Side-chain replacements in a minibinder against a bacterial dioxygenase

Our target is 2-amino-1-hydroxyethylphosphonate dioxygenase (glycine-forming), an enzyme from Pseudomonadaceae. The site is a surface of helices and loops that mixes nonpolar, polar and charged side chains.

The target's sequence is: MNAEEAVARLFELCRAQAGADYIGEAVSQLEHMVQAAELAQAEGADEELVLAAFCHDVGHFCAPLTEHNSMAGLGRVGHERVGAHWLRGLGFSERLAGLVASHVDAKRYLCWRDPQYLAGLSLASRQTLDWQGGPMSEAEAAAFETDPLFADSLRLRRWDEAAKVPGRPLPDLAELEALALRVRNV

We start from this helical minibinder of 93 residues: MSLAEEIARRIERLERRAKTAPPKERAVISFEINALTIALIDAELNGELDERALRRVFRDLVRAFSRVKDRRLRRRIRRSARRLLRELRRMAR

Predicted structure:
């Protein structure tokens, strides 16, 4: 699959989420994805990390038969694995897929490491935490700290949690789509 | 019937079962739907299954679902993963 086809498939899917609620949150699914990407850009993240922030939740909707696998109505259990697998299938890099795969474990790590992070989780993020395995154990955290993607996974998770601001304008996706083409072509 | 269509119909049957299933059965069905969705992605994108990649992702999925405290549910999920891999291999023949 060439870069243009891969990016077209990703963005066709993402645009289809413009009217879809981000479950348990005050924003749409697409609003959430754009806000995560904007937070990444504001921090000066590289383009691949910006794209990972944009598409980290594609596992909830990248397959049309997935609506009934839920965490009590709060999204698909294991969506980070499903999304990472789908992105690899489109030919995106192992780093991009790895960042997407790791963003739930990053939540679990921060919940173990940072009491203020745990206390500040949205209700939906707090409720899904139990389904996802709860805060990391000390042994799990030690292993996660050795991951080459450790630092960027934590940054992505903080953007993910912050990307829930209602009423912000939803920009044209053209700039993100061009960014995705550059990332896919590397 | 294509491989992708066969997997999709299996998912549809599981989704119907999930609607009336008790909570613990629904948890196993949710795992099965998620695991079959991964296989469906391969079938739709490539017309075939990448067994090595599926084994890796199924291991990760089992780990995620096995973090619940219910020991019997964890065993059912592990058994279901092994059964699904065997069934998917058969479907791909």
């Amino acid at each position: 699959m060439n870069a243009e086809e891969a990016v077209a498939r990703l963005f066709e899917l993402c645009r289809a989420q413009a009217g879809a609620d981000y479950i348990g949150e005050a924003v749409s699914q697409l609003e959430h994805m754009v806000q995560a990407a904007e937070l990444a850009q504001a921090e000066g993240a590289d383009e691949e990390l910006v794209l990972a922030a944009f598409c980290h939740d594609v596992g909830h909707f990248c397959a049309p038969l997935t609506e009934h696998n839920s965490m009590a109505g709060l999204g698909r259990v294991g969506h980070e694995r499903v999304g990472a697998h789908w992105l690899r299938g489109l030919g995106f890099s192992e780093r991009l897929a790895g960042l997407v795969a790791s963003h739930v474990d990053a939540k679990r790590y921060l919940c173990w490491r940072d009491p203020q992070y745990l206390a500040g989780l949205s209700l939906a993020s707090r409720q899904t935490l139990d389904w996802q395995g709860g805060p990391m154990s000390e042994a799990e955290a030690a292993a996660f700290e050795t991951d080459p993607l450790f630092a960027d996974s934590l940054r992505l998770r903080r953007w993910d949690e912050a990307a829930k601001v209602p009423g912000r304008p939803l920009p044209d996706l053209a700039e993100l789509e061009a960014l995705a083409l550059r990332v896919r072509n590397v | 019937m294509s491989l992708a269509e066969e997997i999709a119909r299996r998912i549809e049957r599981l989704e119907r079962r999930a609607k009336t299933a008790p909570p613990k059965e629904r948890a196993v069905i949710s795992f099965e739907i998620n695991a079959l969705t991964i296989a469906l992605i391969d079938a739709e994108l490539n017309g075939e299954l990448d067994e090595r990649a599926l084994r890796r992702v199924f291991r990760d999925l089992v780990r995620a679902f096995s973090r619940v405290k219910d020991r019997r549910l964890r065993r059912r999920i592990r058994r279901s993963a092994r059964r699904l891999l065997r069934e998917l291999r058969r479907m791909a023949r």

The binder's second helix lies against target residues V82, H85, W86 and G89, its third passes the target's V77 and R81, and its first reaches the target loop around H68. Every structure and outcome here is a model's prediction, and none comes from an experiment. Each step modifies the best design so far, the current lead, and is compared with it.

Binder S30, on the second helix, just grazes target H68 and N69. Does S30N favour or disfavour binding? It is predicted to disfavour it strongly, and we keep the starting design. The variant cannot be placed on the target with confidence. Asparagine is bulkier than serine, so there may be too little room beside this loop.

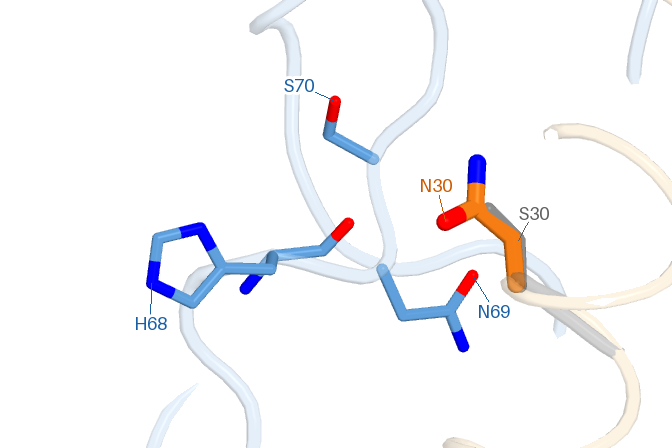
S30N is overlaid on the earlier pose, with the old side chain in gray, the new one in orange, and target H68, N69 and S70 in blue. The close-ups each come from a single predicted structure, whose polar contacts are dashed; a bond that most other predictions lack is treated as absent in the text.

Binder F65, on the third helix, rests against target V77. How would you describe the impact of F65Y? Strongly positive, by prediction, and this becomes the current lead. The tyrosine still rests on V77. Elsewhere, binder N34 gains a hydrogen bond to target R76, binder T37 meets target A63, and binder R56 pairs with target E94, while binder I41 and R67 lose target H85 and E140, respectively. The added hydroxyl may suit a partly polar loop and help the binder settle.

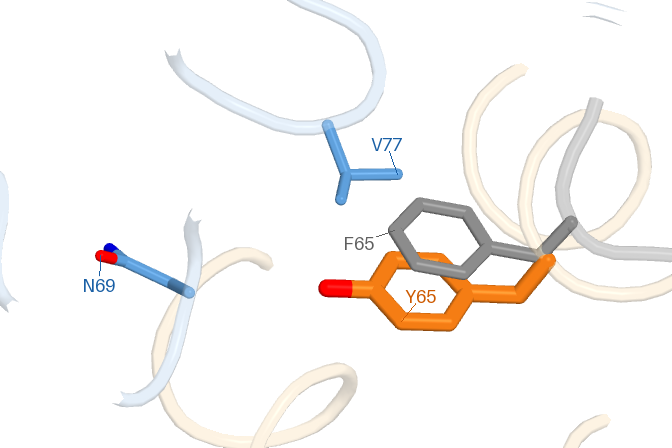
F65Y is shown with target N69 and V77.

Binder D60, also on the third helix, lies against target R81 and forms a salt bridge with it. In which direction does D60I push binding? Steeply downward in the prediction, so the aspartate stays. No reliable complex emerges. Isoleucine offers neither charge nor hydrogen bonds, which probably makes it a poor neighbour for this basic patch.

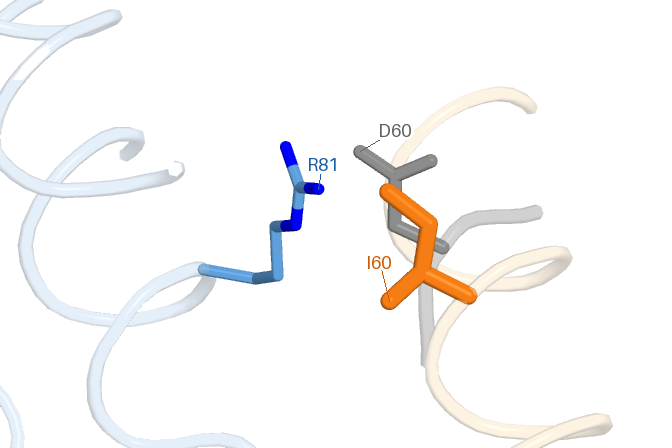
D60I is shown with target R81.

On the second helix, binder D42 makes a hydrogen bond to target H85. Does D42N help or hinder? It greatly hinders predicted binding and is dropped. The binder's placement becomes uncertain, although asparagine is nearly the same size and can still form hydrogen bonds. This suggests that the histidine is better served by a charged carboxylate than by a neutral amide.

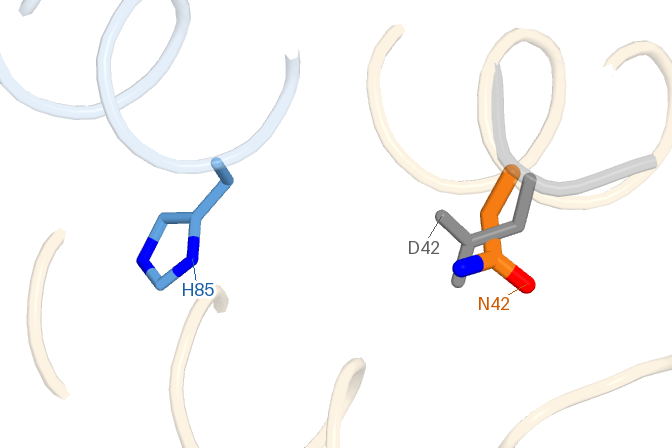
D42N appears beside target H85.

In the current lead, binder S30 forms a hydrogen bond to the backbone of target H68. What is the impact of S30N with Y65 in place? Very negative again, the model says, and serine remains. Once more there is no dependable binding geometry. A small hydroxyl can approach a backbone closely, where a longer amide probably does not fit.

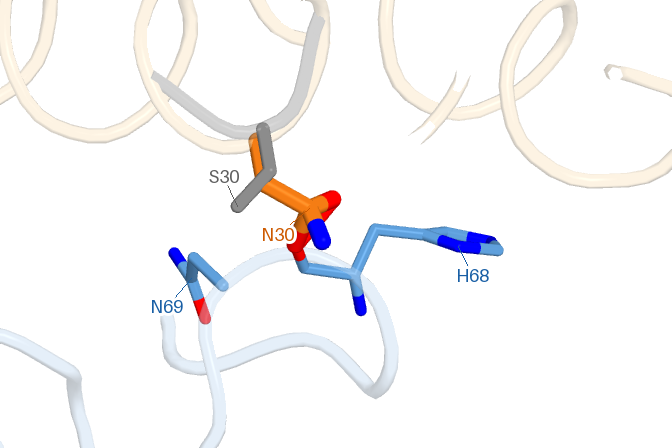
S30N is shown with target H68 and N69.

Return to binder D60 and its salt bridge to target R81. Which way does D60Q move binding? Far downward, as computed, and the current lead stands. The binder adopts a different pose, with Q60 hydrogen bonded to target E138. Polarity alone apparently cannot stand in for the short, negatively charged aspartate.

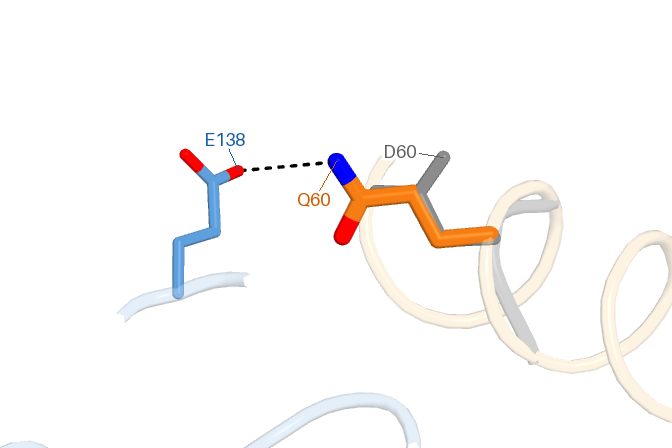
D60Q is shown with target E138, the earlier binder overlaid on the variant's pose.

Binder R67 sits in a loop. It touches target Q132 and G133, hydrogen bonds to the Q132 backbone, forms a salt bridge with target D105, and lies near target R81 and R108. Does R67T favour or disfavour binding? It favours predicted binding and joins F65Y in the current lead. Threonine still touches Q132 and G133 and bonds to the backbone of target W131. Removing a positive charge from among the target's arginines plausibly outweighs losing the salt bridge.

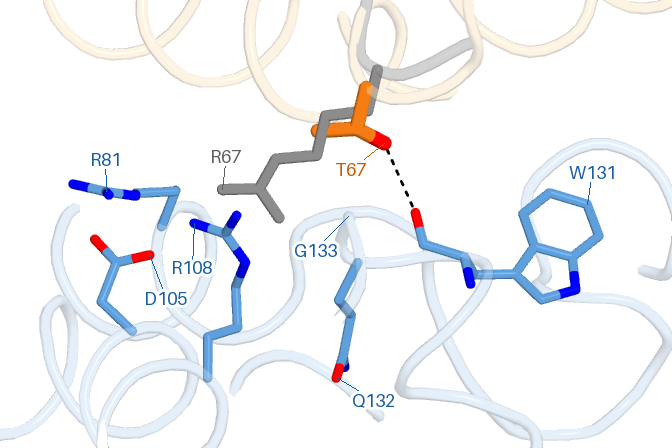
R67T is shown among target R81, D105, R108, W131, Q132 and G133.

Binder E44, on the second helix, has no consistent partner on the target. How would you describe the impact of E44Y? Strongly negative in the model, so glutamate is retained. The tyrosine only brushes target R9. Binder I41 trades target A63 for H85, binder V57 leaves target R81, and binder D60 loses its salt bridge to that arginine. The added bulk or lost charge may unsettle the interface, but the contacts do not clearly explain so large a drop.

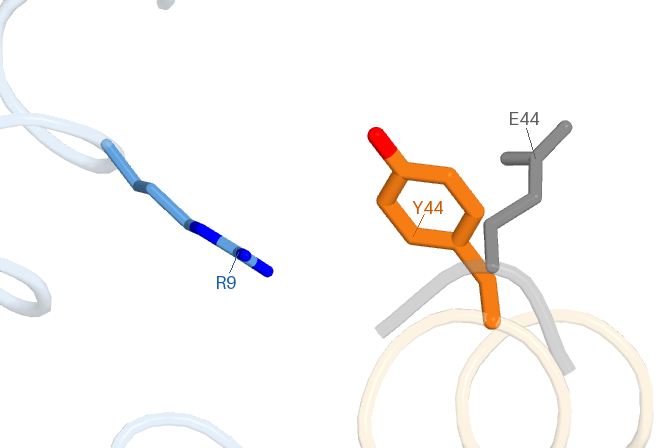
E44Y appears with target R9.

Consider binder D42 again, still hydrogen bonded to target H85. In which direction does D42K push binding? Sharply downward, by prediction, and the replacement is set aside. The model finds no convincing way to seat this variant. Lysine is longer and reverses the charge, and together with D42N it suggests that this position needs its carboxylate.

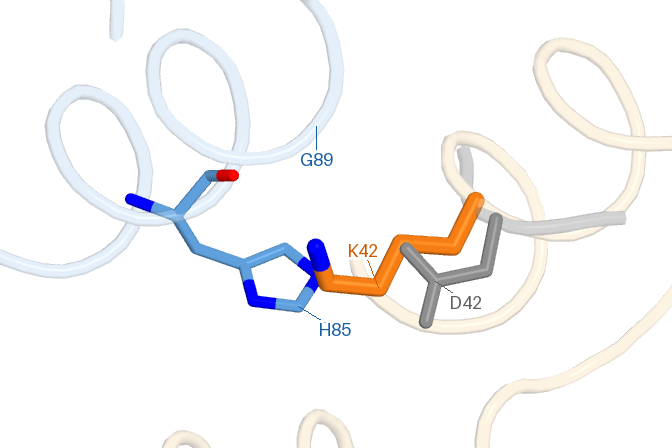
D42K is overlaid on the earlier pose, with target H85 and G89.

Along the second helix, binder I38 nestles against target V82 and H85, and binder L45 against target R9 and G89. Do I38H and L45R together favour or disfavour binding? They heavily disfavour modelled binding, and neither is kept. H38 hardly reaches H85, and R45 brings its positive charge close to R9. The binder shifts, its E15 losing contact with target H68 and its N34 no longer resting on target N69 and R76. Poorer nonpolar packing and repulsion are both plausible causes, and this step cannot separate them.

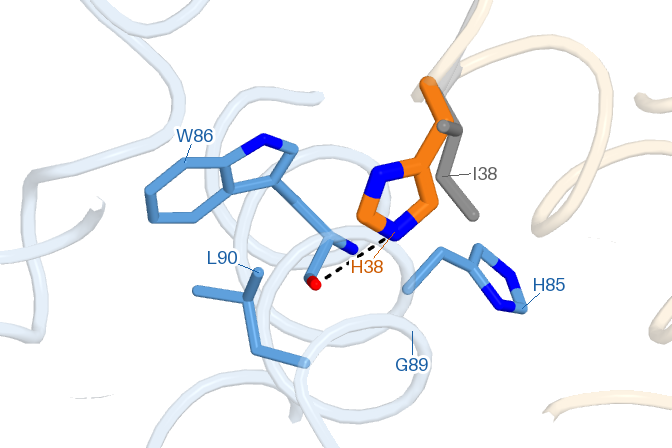
I38H is shown with target H85, W86, G89 and L90, the earlier binder overlaid on the variant's pose.

Binder A18, on the first helix, sits against target H68. What impact does A18I have? A negative one is predicted, so alanine stays. Isoleucine still contacts H68, while the distant salt bridge between binder D60 and target R81 disappears. The larger, branched side chain may nudge the binder, though the contacts leave the cause open.

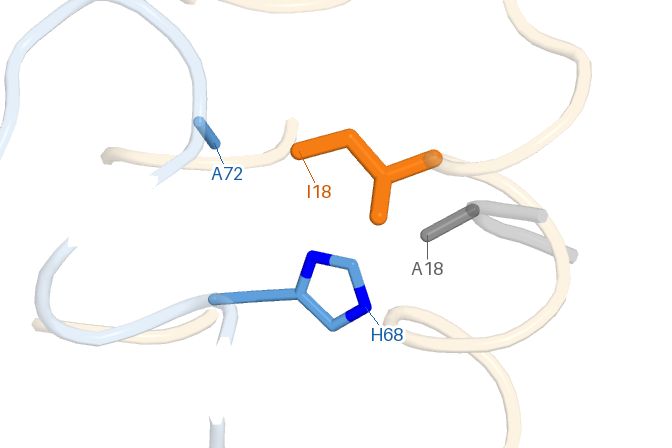
A18I is shown with target H68 and A72.

Next door, binder K19 makes only glancing contact with target H68. Where does K19R push binding? Nowhere much; the prediction stays put, and so does the current lead. Arginine skims H68 just as lightly, as seems reasonable when one long, positive side chain replaces another at the rim.

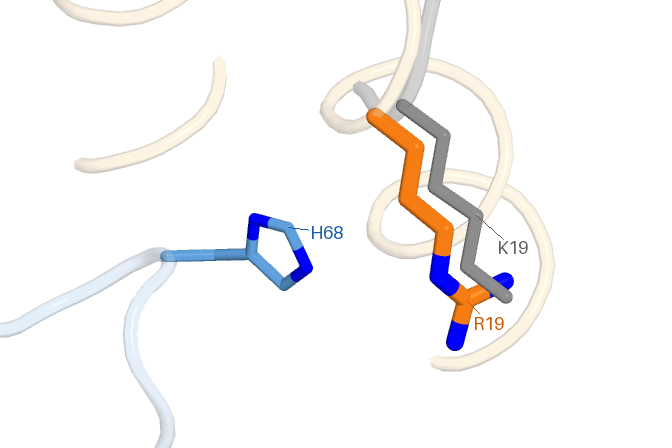
K19R appears beside target H68.

Binder V57, on the third helix, leans on target R81 and H85. Does V57G work for or against binding? For it, according to the model, and G57 enters the current lead. Glycine scarcely meets H85. Binder E15 gains contact with target T66, binder N34 bonds to target N69, and binder I41 settles on H85. Meanwhile binder I38 loses target V82, and binder D60 its salt bridge with R81, so that particular pairing seems dispensable. Glycine usually destabilises a helix, but here removing the side chain may let neighbouring surfaces fit better.

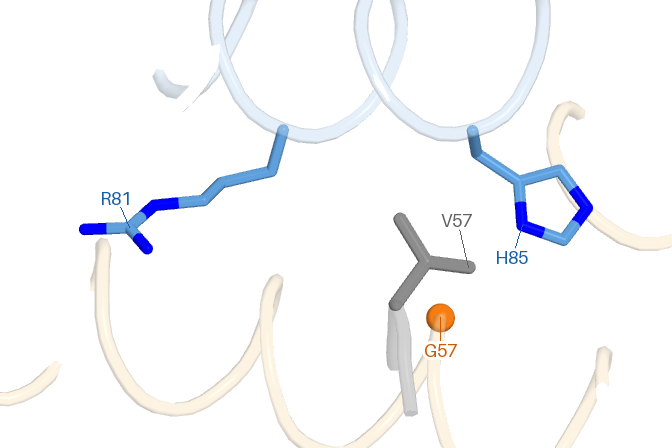
V57G is shown with target R81 and H85.

A turn further along, binder L61 lightly touches target G78, R81 and V82. How would you describe the impact of L61Y? Severely negative, as computed, and leucine is kept. Yet the tyrosine presses against those same residues and adds a hydrogen bond to the backbone of target V77. These contacts do not explain the result, although the ring may be too large to sit there comfortably.

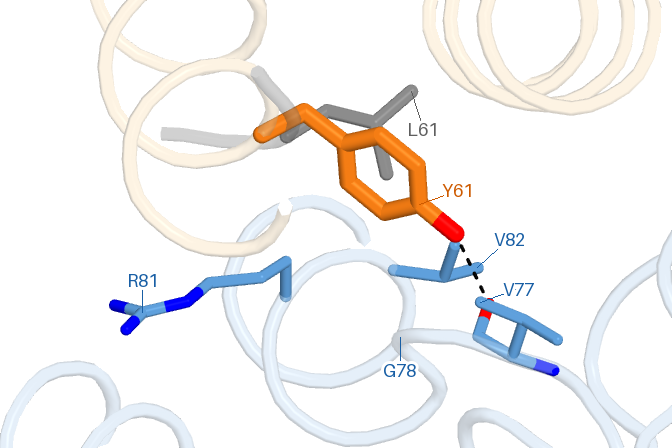
L61Y is shown with target V77, G78, R81 and V82.

Binder A27 and A43, both on the second helix, make no lasting contact with the target. In which direction do A27Y and A43V together push binding? Upward, by prediction, and both pass into the current lead. Y27 lies against target W131, while V43 remains without a partner. Binder P23 also reaches W131, binder S30 bonds to the backbone of target L74, and binder I41 meets target C62. Binder A18 leaves target H68, and binder N34 loses its hydrogen bonds to target N69 and R76. Aromatic packing on the tryptophan is an appealing explanation, but neither replacement is tested alone, so the credit belongs to the pair.

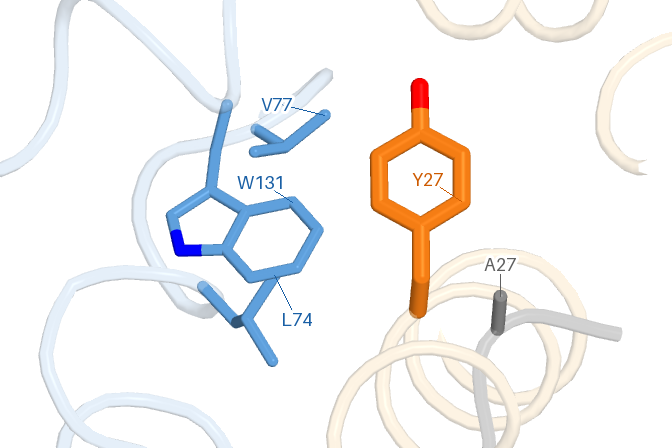
A27Y is shown with target L74, V77 and W131.

Binder D60 still rests on target R81 and now forms a salt bridge with target R88. Does D60R favour or disfavour binding? It is expected to disfavour it greatly and is not carried forward. No trustworthy placement is found. An arginine here would probably be repelled by those of the target, and the isoleucine and glutamine variants likewise point to a need for negative charge.

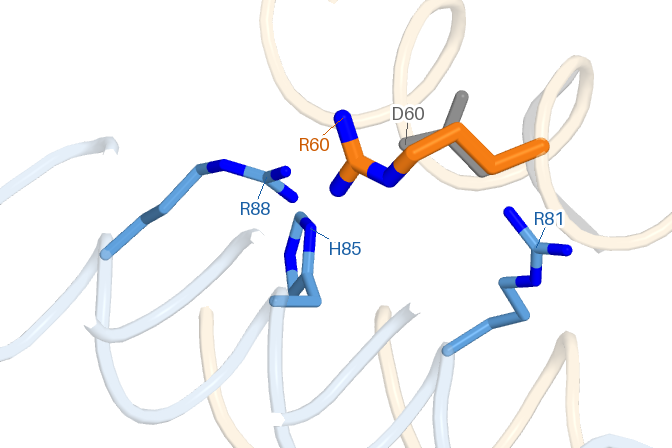
D60R is overlaid on the earlier pose, with target R81, H85 and R88.

Binder A18 now contacts target M71. What is the impact of A18S? Negligible, the model suggests, and we stay with alanine. Serine touches M71 only faintly, so this contact probably contributes little. The position seems to accept another small residue more readily than the bulkier isoleucine.

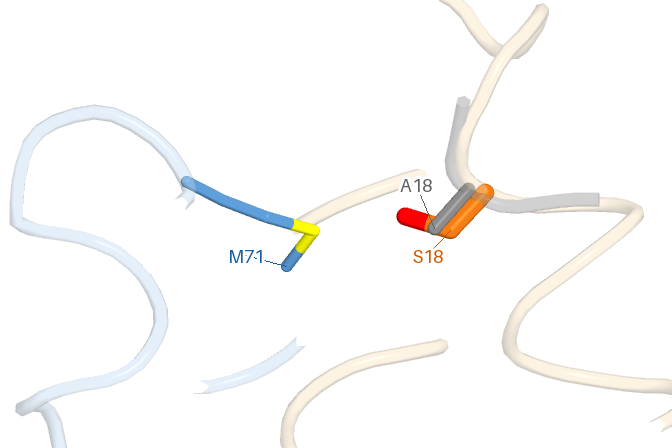
A18S appears with target M71.

Binder K19 now forms a salt bridge with target E67. Which way does K19H move binding? Neither way appreciably, in the prediction, and the current lead keeps its lysine. Histidine makes no persistent contact with the target. Salt bridges exposed to water often contribute little, which may be the case here.

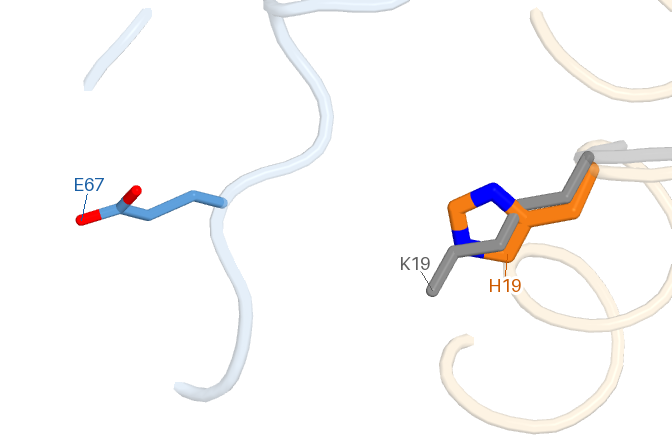
K19H is shown with target E67.

The best design overall carries A27Y, A43V, V57G, F65Y and R67T. It is predicted to bind far better than the start, and its interface is modelled with confidence.

Its sequence is: MSLAEEIARRIERLERRAKTAPPKERYVISFEINALTIALIDVELNGELDERALRRGFRDLVRAYSTVKDRRLRRRIRRSARRLLRELRRMAR

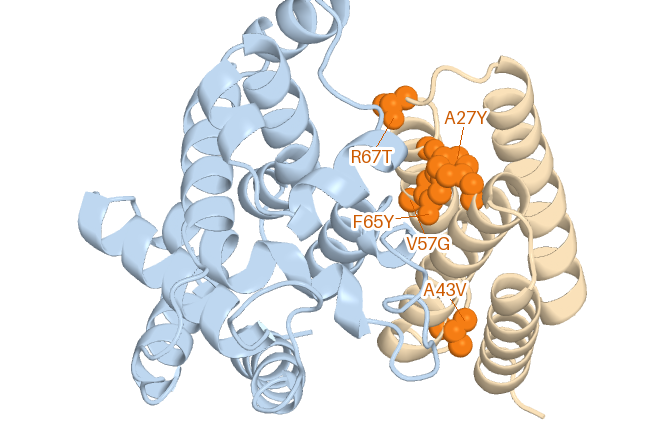
The whole final complex shows the target in pale blue and the binder in pale orange, with side chains that differ from the start as orange spheres.

What, then, does this target want from a binder? The predictions favour a largely nonpolar face on the second helix, where binder T37, I38, I41 and L45 cover target C62, A63, V82, H85, W86, G89 and L90. They favour aspartate at binder position 42, facing target H85, and at position 60, facing target R81 and R88. Along the target's loops they favour hydrogen bonds to backbone: in the final design, the binder's small S30 reaches target L74, its N34 and Y65 reach target V77, and its neutral T67 reaches target Q132. They also prefer glycine to valine at binder position 57, and support binder Y27 against target W131, at least in the company of V43.

The predictions argue against giving up either aspartate, putting positive charge beside the target's arginines, or adding bulk at binder positions 18, 30, 44 and 61. Binder position 19 is more forgiving, with lysine, arginine and histidine faring about equally in the model.